Scientist: The target is the YebF/Cmi domain of Yersinia pestis protein YebF: KVPACIGLNQSQVATQVKRDFLQNRIPRWEADKKQLGTDKPVVWINVVDIIGKDDIWQVPLIARGNKGDKTYQVVLDCKSGTMTYTGL

The starting nanobody, numbered sequentially along its chain, is: QLQLVESGGGLVQAGGSMRLSCAASRNVGGYIVGWHRQAPGKQRELVAKILRSIKIYADSVKGRFTISRDNTKNTVYLQMNSLKVEDTAVYYCAAKDVLLKRTYWGQGTQVTVSS

Backbone model:
């Protein structure tokens, strides 16, 4: 589950997604961690790429590690309280 | 339904350039739109894809191909420079709707690079 996200702007949504990726997702995803070569990648979200408002947000996220980059499309569903990551 | 139509393919000499177009029947600004290619006897492979400002390329085409979009025309382009015989393939446009978990494909356009 993720923190409540109704009423957030794009910058605040980006912050929540970065936090979730670094704290909850990448530590658990061994294949992605190995592809990146680190469990502490540099994370970048360009807020102009964020799509959506209020209930559902689509957030492109780039993670840069020692062995390369990986890009995700992150769907943040504020009604269900979930974040879903799809690798690009 | 989303429909994708590729155009711009044909015959080109090695070292030449060509631009492919993928016209969408509606706005695809929220989709992952990309180009894939399939040479005879080979599996279809990713060439390039674009999501908003993010562009991703296969290693074999980096520095030679550029993907771009024109949202006012609902069109995604693939500019192919420094073409090689190995680039010969049918090129397919694909658009993925991550929310609906659906991928739409065009019918493909042939690119033939002669030596």
């Amino acid at each position: 589950k993720v923190p409540a996200c109704i009423g957030l702007n794009q910058s605040q949504v980006a912050t929540q997604v970065k936090r979730d990726f670094l704290q909850n997702r990448i530590p658990r995803w061994e294949a992605d961690k190995k592809q990146l070569g680190t469990d502490k990648p540099v994370v970048w979200i360009n807020v102009v790429d964020i799509i959506g408002k209020d209930d559902i947000w689509q957030v492109p996220l780039i993670a840069r590690g020692n062995k390369g980059d990986k890009t995700y499309q992150v769907v943040l569903d504020c009604k269900s309280g979930t974040m879903t990551y799809t690798g690009l | 339904q989303l429909q994708l139509v590729e155009s711009g393919g044909g015959l080109v000499q090695a070292g030449g350039s060509m631009r492919l177009s993928c016209a969408a029947s509606r706005n695809v600004g929220g989709y992952i739109v990309g180009w894939h290619r399939q040479a005879p006897g080979k599996q279809r492979e990713l060439v390039a894809k674009i999501l908003r400002s993010i562009k991703i390329y296969a290693d074999s085409v980096k520095g030679r191909f550029t993907i771009s979009r024109d949202n006012t025309k609902n069109t995604v382009y693939l500019q192919m420079n420094s073409l090689k015989v190995e680039d010969t393939a049918v090129y397919y446009c694909a658009a993925k709707d991550v929310l609906l978990k659906r991928t739409y494909w065009g019918q493909g356009t042939q690119v033939t690079v002669s030596s």

Colleague: Nothing here is measured; both the structures and the effects on binding are computed predictions.

Scientist: What does R52W/I54R/I56W/V98L do to the nanobody?

Colleague: It is predicted to impair binding. In the starting template, CDR2 residue R52 hydrogen-bonds to the backbone of target V48 and D49. Binder I54 rests against target P60, I62 and T71, binder I56 against target L88, and V98 in CDR3 against target Q73. The variant has no reliable pose, and no single mutation can be blamed.

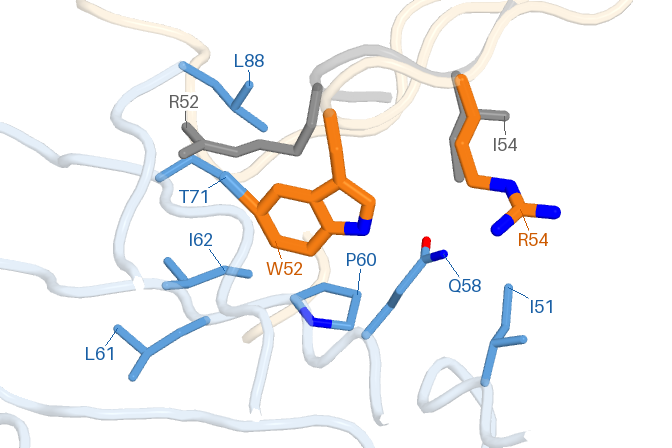
R52W and I54R near target I51, P60, I62 and T71, with the old binder overlaid on the new pose, old side chains gray, new ones orange and target residues blue. Each close-up shows one of several predicted models, with close polar atoms joined by dashes; the text counts only contacts that most of the models share.

Scientist: What about K96N, in CDR3?

Colleague: Predicted binding is about the same, so the template stays. Lysine only grazes target T86, and asparagine finds no lasting partner. Binder R52 also loses its bond to the target D49 backbone, apparently at little cost.

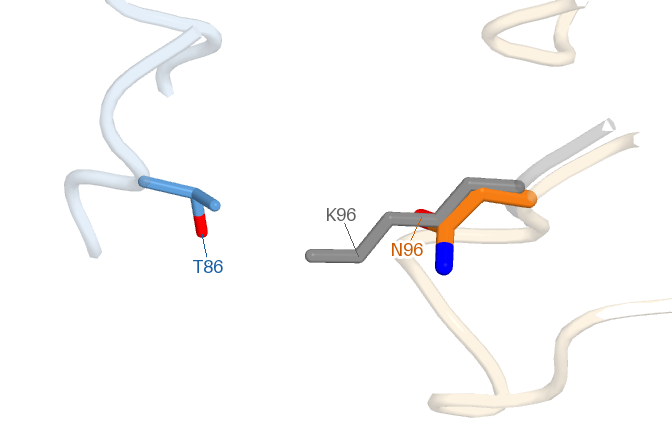
K96N beside target T86.

Scientist: And R52H/I56V/V98T/L99F?

Colleague: Together they are predicted to impair binding. Besides replacing R52 and altering the contacts with target L88 and Q73, they put a ring where binder L99 meets target Q58 and V75. Histidine may lack arginine's reach, but the pose is too uncertain to tell.

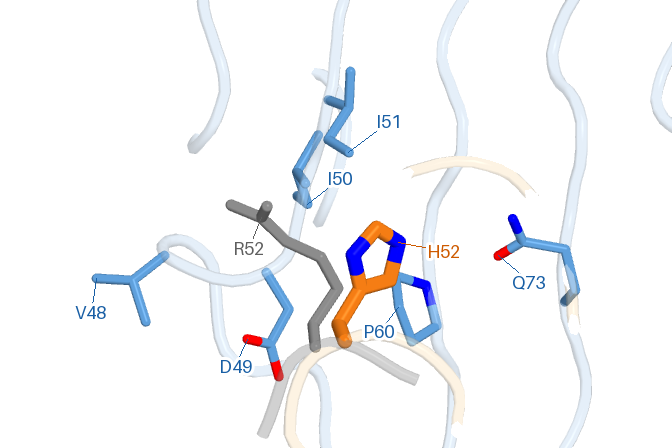
R52H near target V48, D49 and I51.

Scientist: How does L51I/S53K/I56V/V98T fare?

Colleague: Binding is predicted to be impaired. In the template, binder L51 lies against target P60 and Q73, while binder S53 hydrogen-bonds to target D49 through both backbone and side chain. Lysine might complement that aspartate's charge yet fail to copy serine's short-range geometry. With four mutations and no dependable pose, that remains a guess.

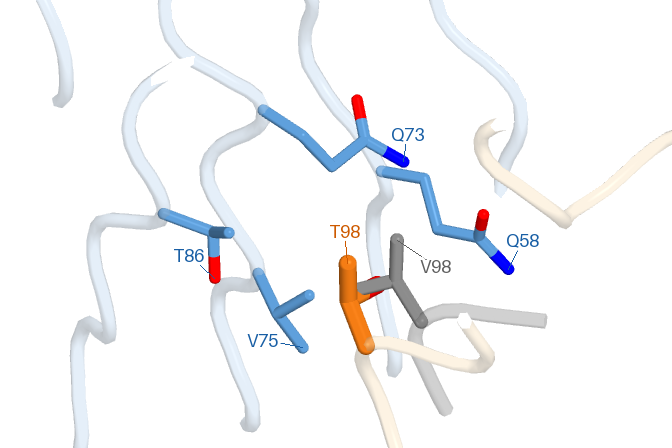
V98T near target Q58, Q73, V75 and T86.

Scientist: What happens with G30A, in CDR1?

Colleague: It is predicted to improve binding and joins the template. Glycine only brushes target I51 and Q58, whereas alanine settles against I51. Binder K49 also gains a hydrogen bond to the backbone of target L88. Either the added nonpolar contact or that bond could contribute.

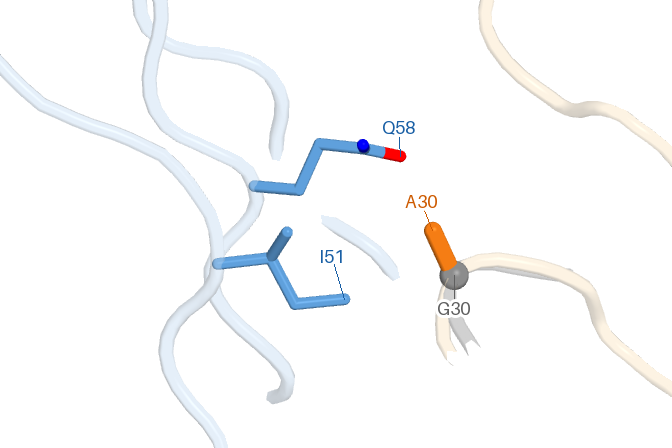
G30A beside target I51 and Q58.

Scientist: And K49D/R52N/S53H/I54W, all in CDR2?

Colleague: This variant is predicted to impair binding severely. It replaces the residues that hydrogen-bond to target L88, V48 and D49, and puts a bulky ring where isoleucine meets target I62 and T71. No trustworthy pose emerges, plausibly because several anchors go at once.

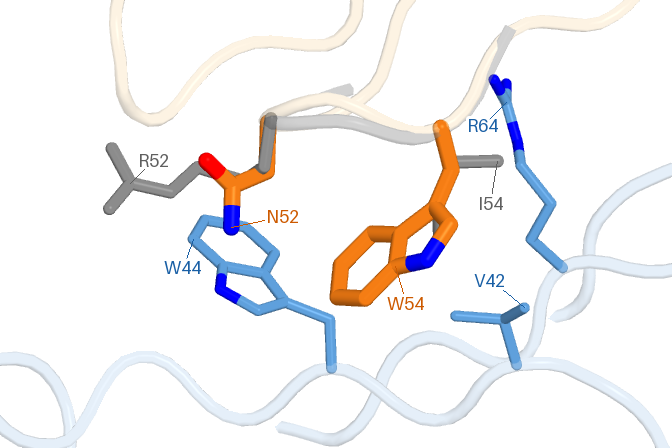
I54W and R52N with target V42, W44 and R64, the old binder overlaid on the new pose.

Scientist: What does R102K do in CDR3?

Colleague: It leaves predicted binding essentially unchanged and is not kept. Neither positive side chain holds on to the target. Binder L99 picks up a contact with target I56, without evident benefit.

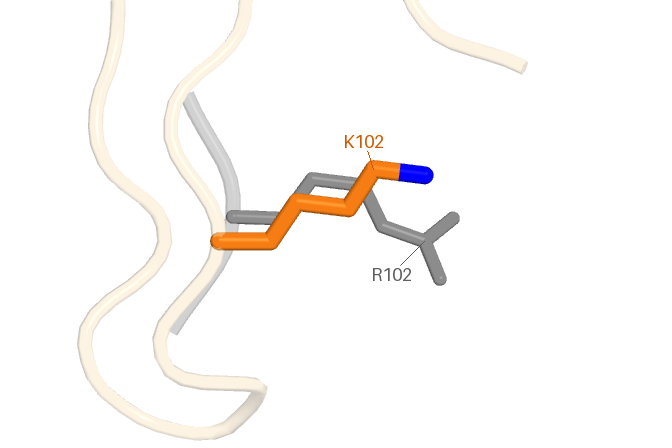
R102K, with no target residue close enough to draw.

Scientist: How about K96Y?

Colleague: It is predicted to improve binding slightly and is carried forward. Tyrosine trades a charge for an aromatic ring but, like lysine, only skims target T86, so the contacts don't explain the gain.

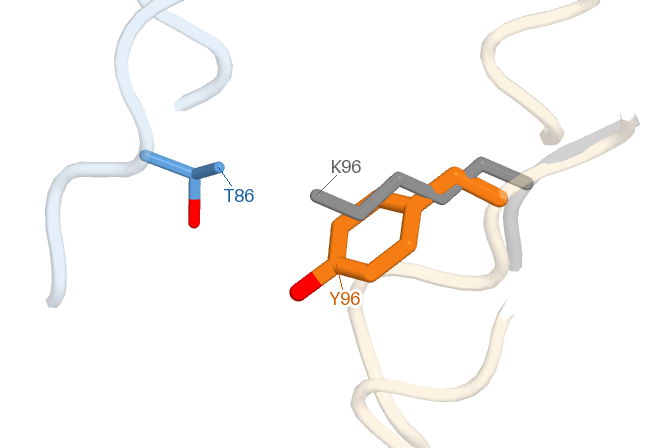
K96Y beside target T86.

Scientist: And the reversal A30G?

Colleague: Little change in binding is predicted, and alanine stays. Glycine exchanges the contact with target I51 for glancing ones with I51, Q58 and Q73. Despite its earlier benefit, the methyl group seems dispensable in this template.

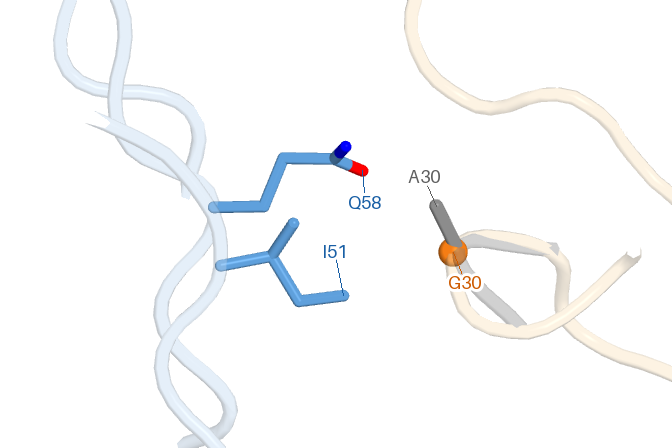
A30G beside target I51 and Q58.

Scientist: What comes of K101D, in CDR3?

Colleague: The mutation is predicted to impair binding. Neither residue makes a persistent target contact, but binder L51 loses touch with target L88. Reversing the charge may act indirectly, through loop shape or electrostatics.

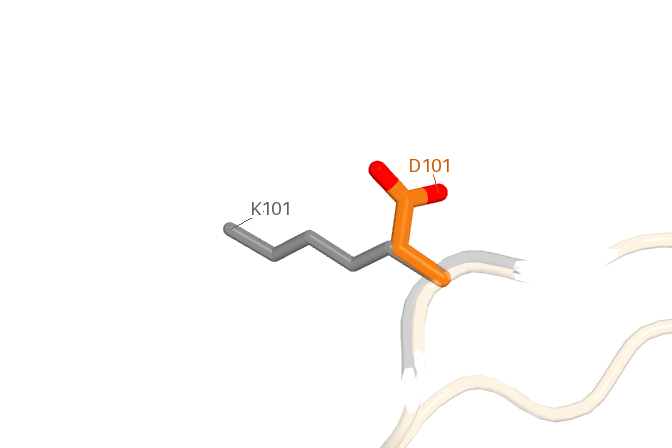
K101D, with no target residue close enough to draw.

Scientist: What about V28I/A30G/Y31L/R102K?

Colleague: The combination is predicted to improve binding and becomes the template. Where binder A30 leans on target I51, G30 instead hydrogen-bonds through its backbone to target Q73. The other three positions stay without stable target contacts. A30G and R102K each changed little alone, so perhaps the neighboring CDR1 mutations help position the glycine, though no single one can take the credit.

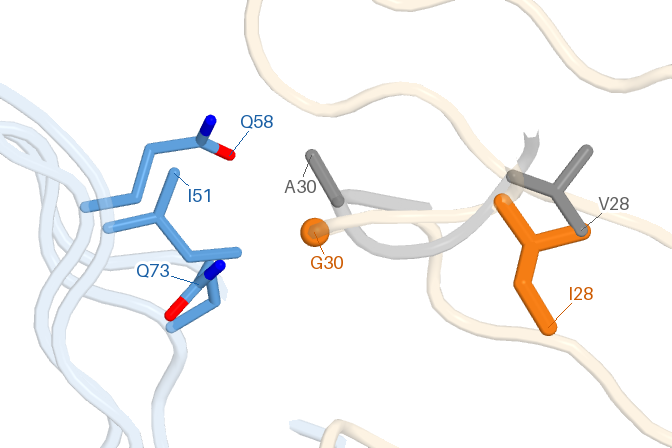
A30G and V28I with target I51, Q58 and Q73.

Scientist: And G30Q on that template?

Colleague: Impaired binding is the prediction. Glutamine reaches target I51, as alanine does, but the backbone bond to target Q73 disappears. Binder V98 also trades target T86 for Q58. New contacts from binder I54 and L99 apparently don't compensate, suggesting that in this loop the bond matters more than covering I51.

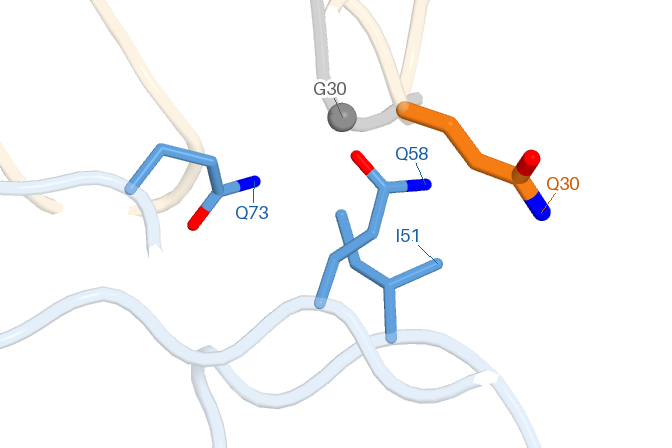
G30Q near target I51, Q58 and Q73.

Scientist: How does I32Q, also in CDR1, turn out?

Colleague: It is predicted to impair binding. Glutamine keeps isoleucine's contact with target L88 and adds a hydrogen bond to target Q73. However, binder G30 loses its own bond to Q73, binder I56 leaves L88, and binder V98 leaves target T86. The new bond seems to cost more than it brings.

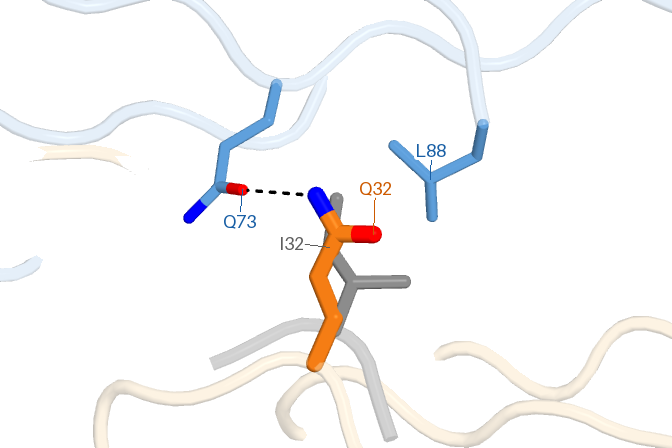
I32Q beside target Q73 and L88.

Scientist: What does I54M do in CDR2?

Colleague: A large impairment of binding is predicted. Methionine keeps target T71 but touches P60 in place of I62. Elsewhere, despite some new contacts, binder G30, L51 and V98 lose their holds on target Q73, L88 and T86, respectively. Both side chains are hydrophobic, so isoleucine's branched, less flexible shape may be what seats the nanobody.

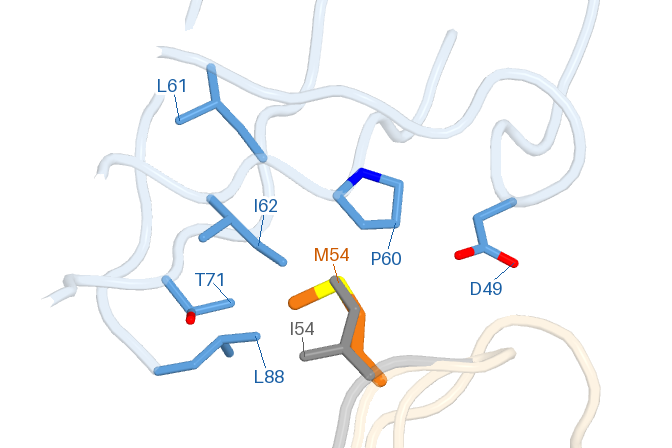
I54M near target P60, I62 and T71.

Scientist: And I28V/G30N/R52F/Y96H?

Colleague: These mutations are predicted to impair binding greatly. Phenylalanine cannot make arginine's side-chain hydrogen bonds to target V48 and D49. The variant also replaces the glycine bonded to target Q73 and the tyrosine that now rests on target T86. Its pose is unresolved, so the contributions can't be separated.

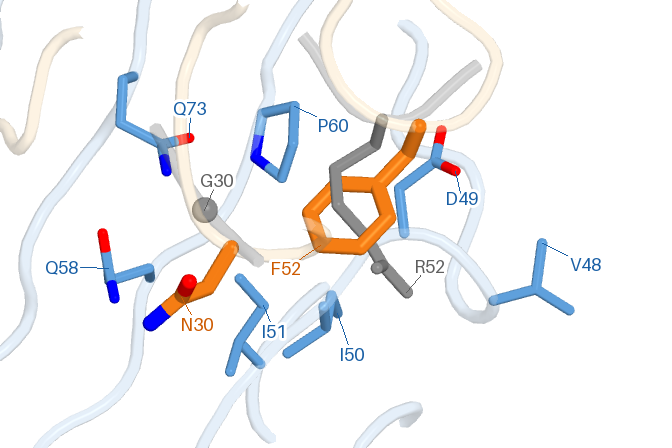
R52F and G30N near target V48, D49, I51 and Q73.

Scientist: Which design comes out best overall?

Colleague: The template carrying V28I/Y31L/K96Y/R102K, with position 30 back at glycine: QLQLVESGGGLVQAGGSMRLSCAASRNIGGLIVGWHRQAPGKQRELVAKILRSIKIYADSVKGRFTISRDNTKNTVYLQMNSLKVEDTAVYYCAAYDVLLKKTYWGQGTQVTVSS

It is predicted to bind far better than the starting nanobody, although its modelled interface is only moderately certain.

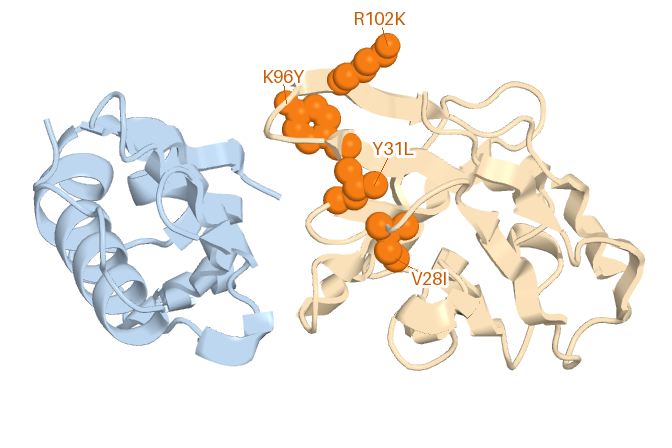
The final complex, with the target pale blue, the binder pale orange and side chains that differ from the start as orange spheres.

Scientist: So what does this target want from a binder?

Colleague: The predictions favor hydrogen bonds around a largely nonpolar contact surface. Binder R52 and S53 supply a long donor and a small hydroxyl to the target's V48 and D49 region, and binder K49 reaches the target L88 backbone. Glycine at binder position 30, alongside I28 and L31, offers its backbone to target Q73.

Against the target's strands, they favor branched I54 on target I62 and T71, and aliphatic binder residues 32, 51 and 56 around target L88. In CDR3, Y96, V98 and L99 cover target T86, Q73, Q58 and V75. Several of these positions, including 52 and 53, change only in combinations, so their individual needs are inferred.

The predictions disfavor methionine at binder position 54, glutamine at 30 or 32, aspartate at 101, and replacing several CDR2 contacts together.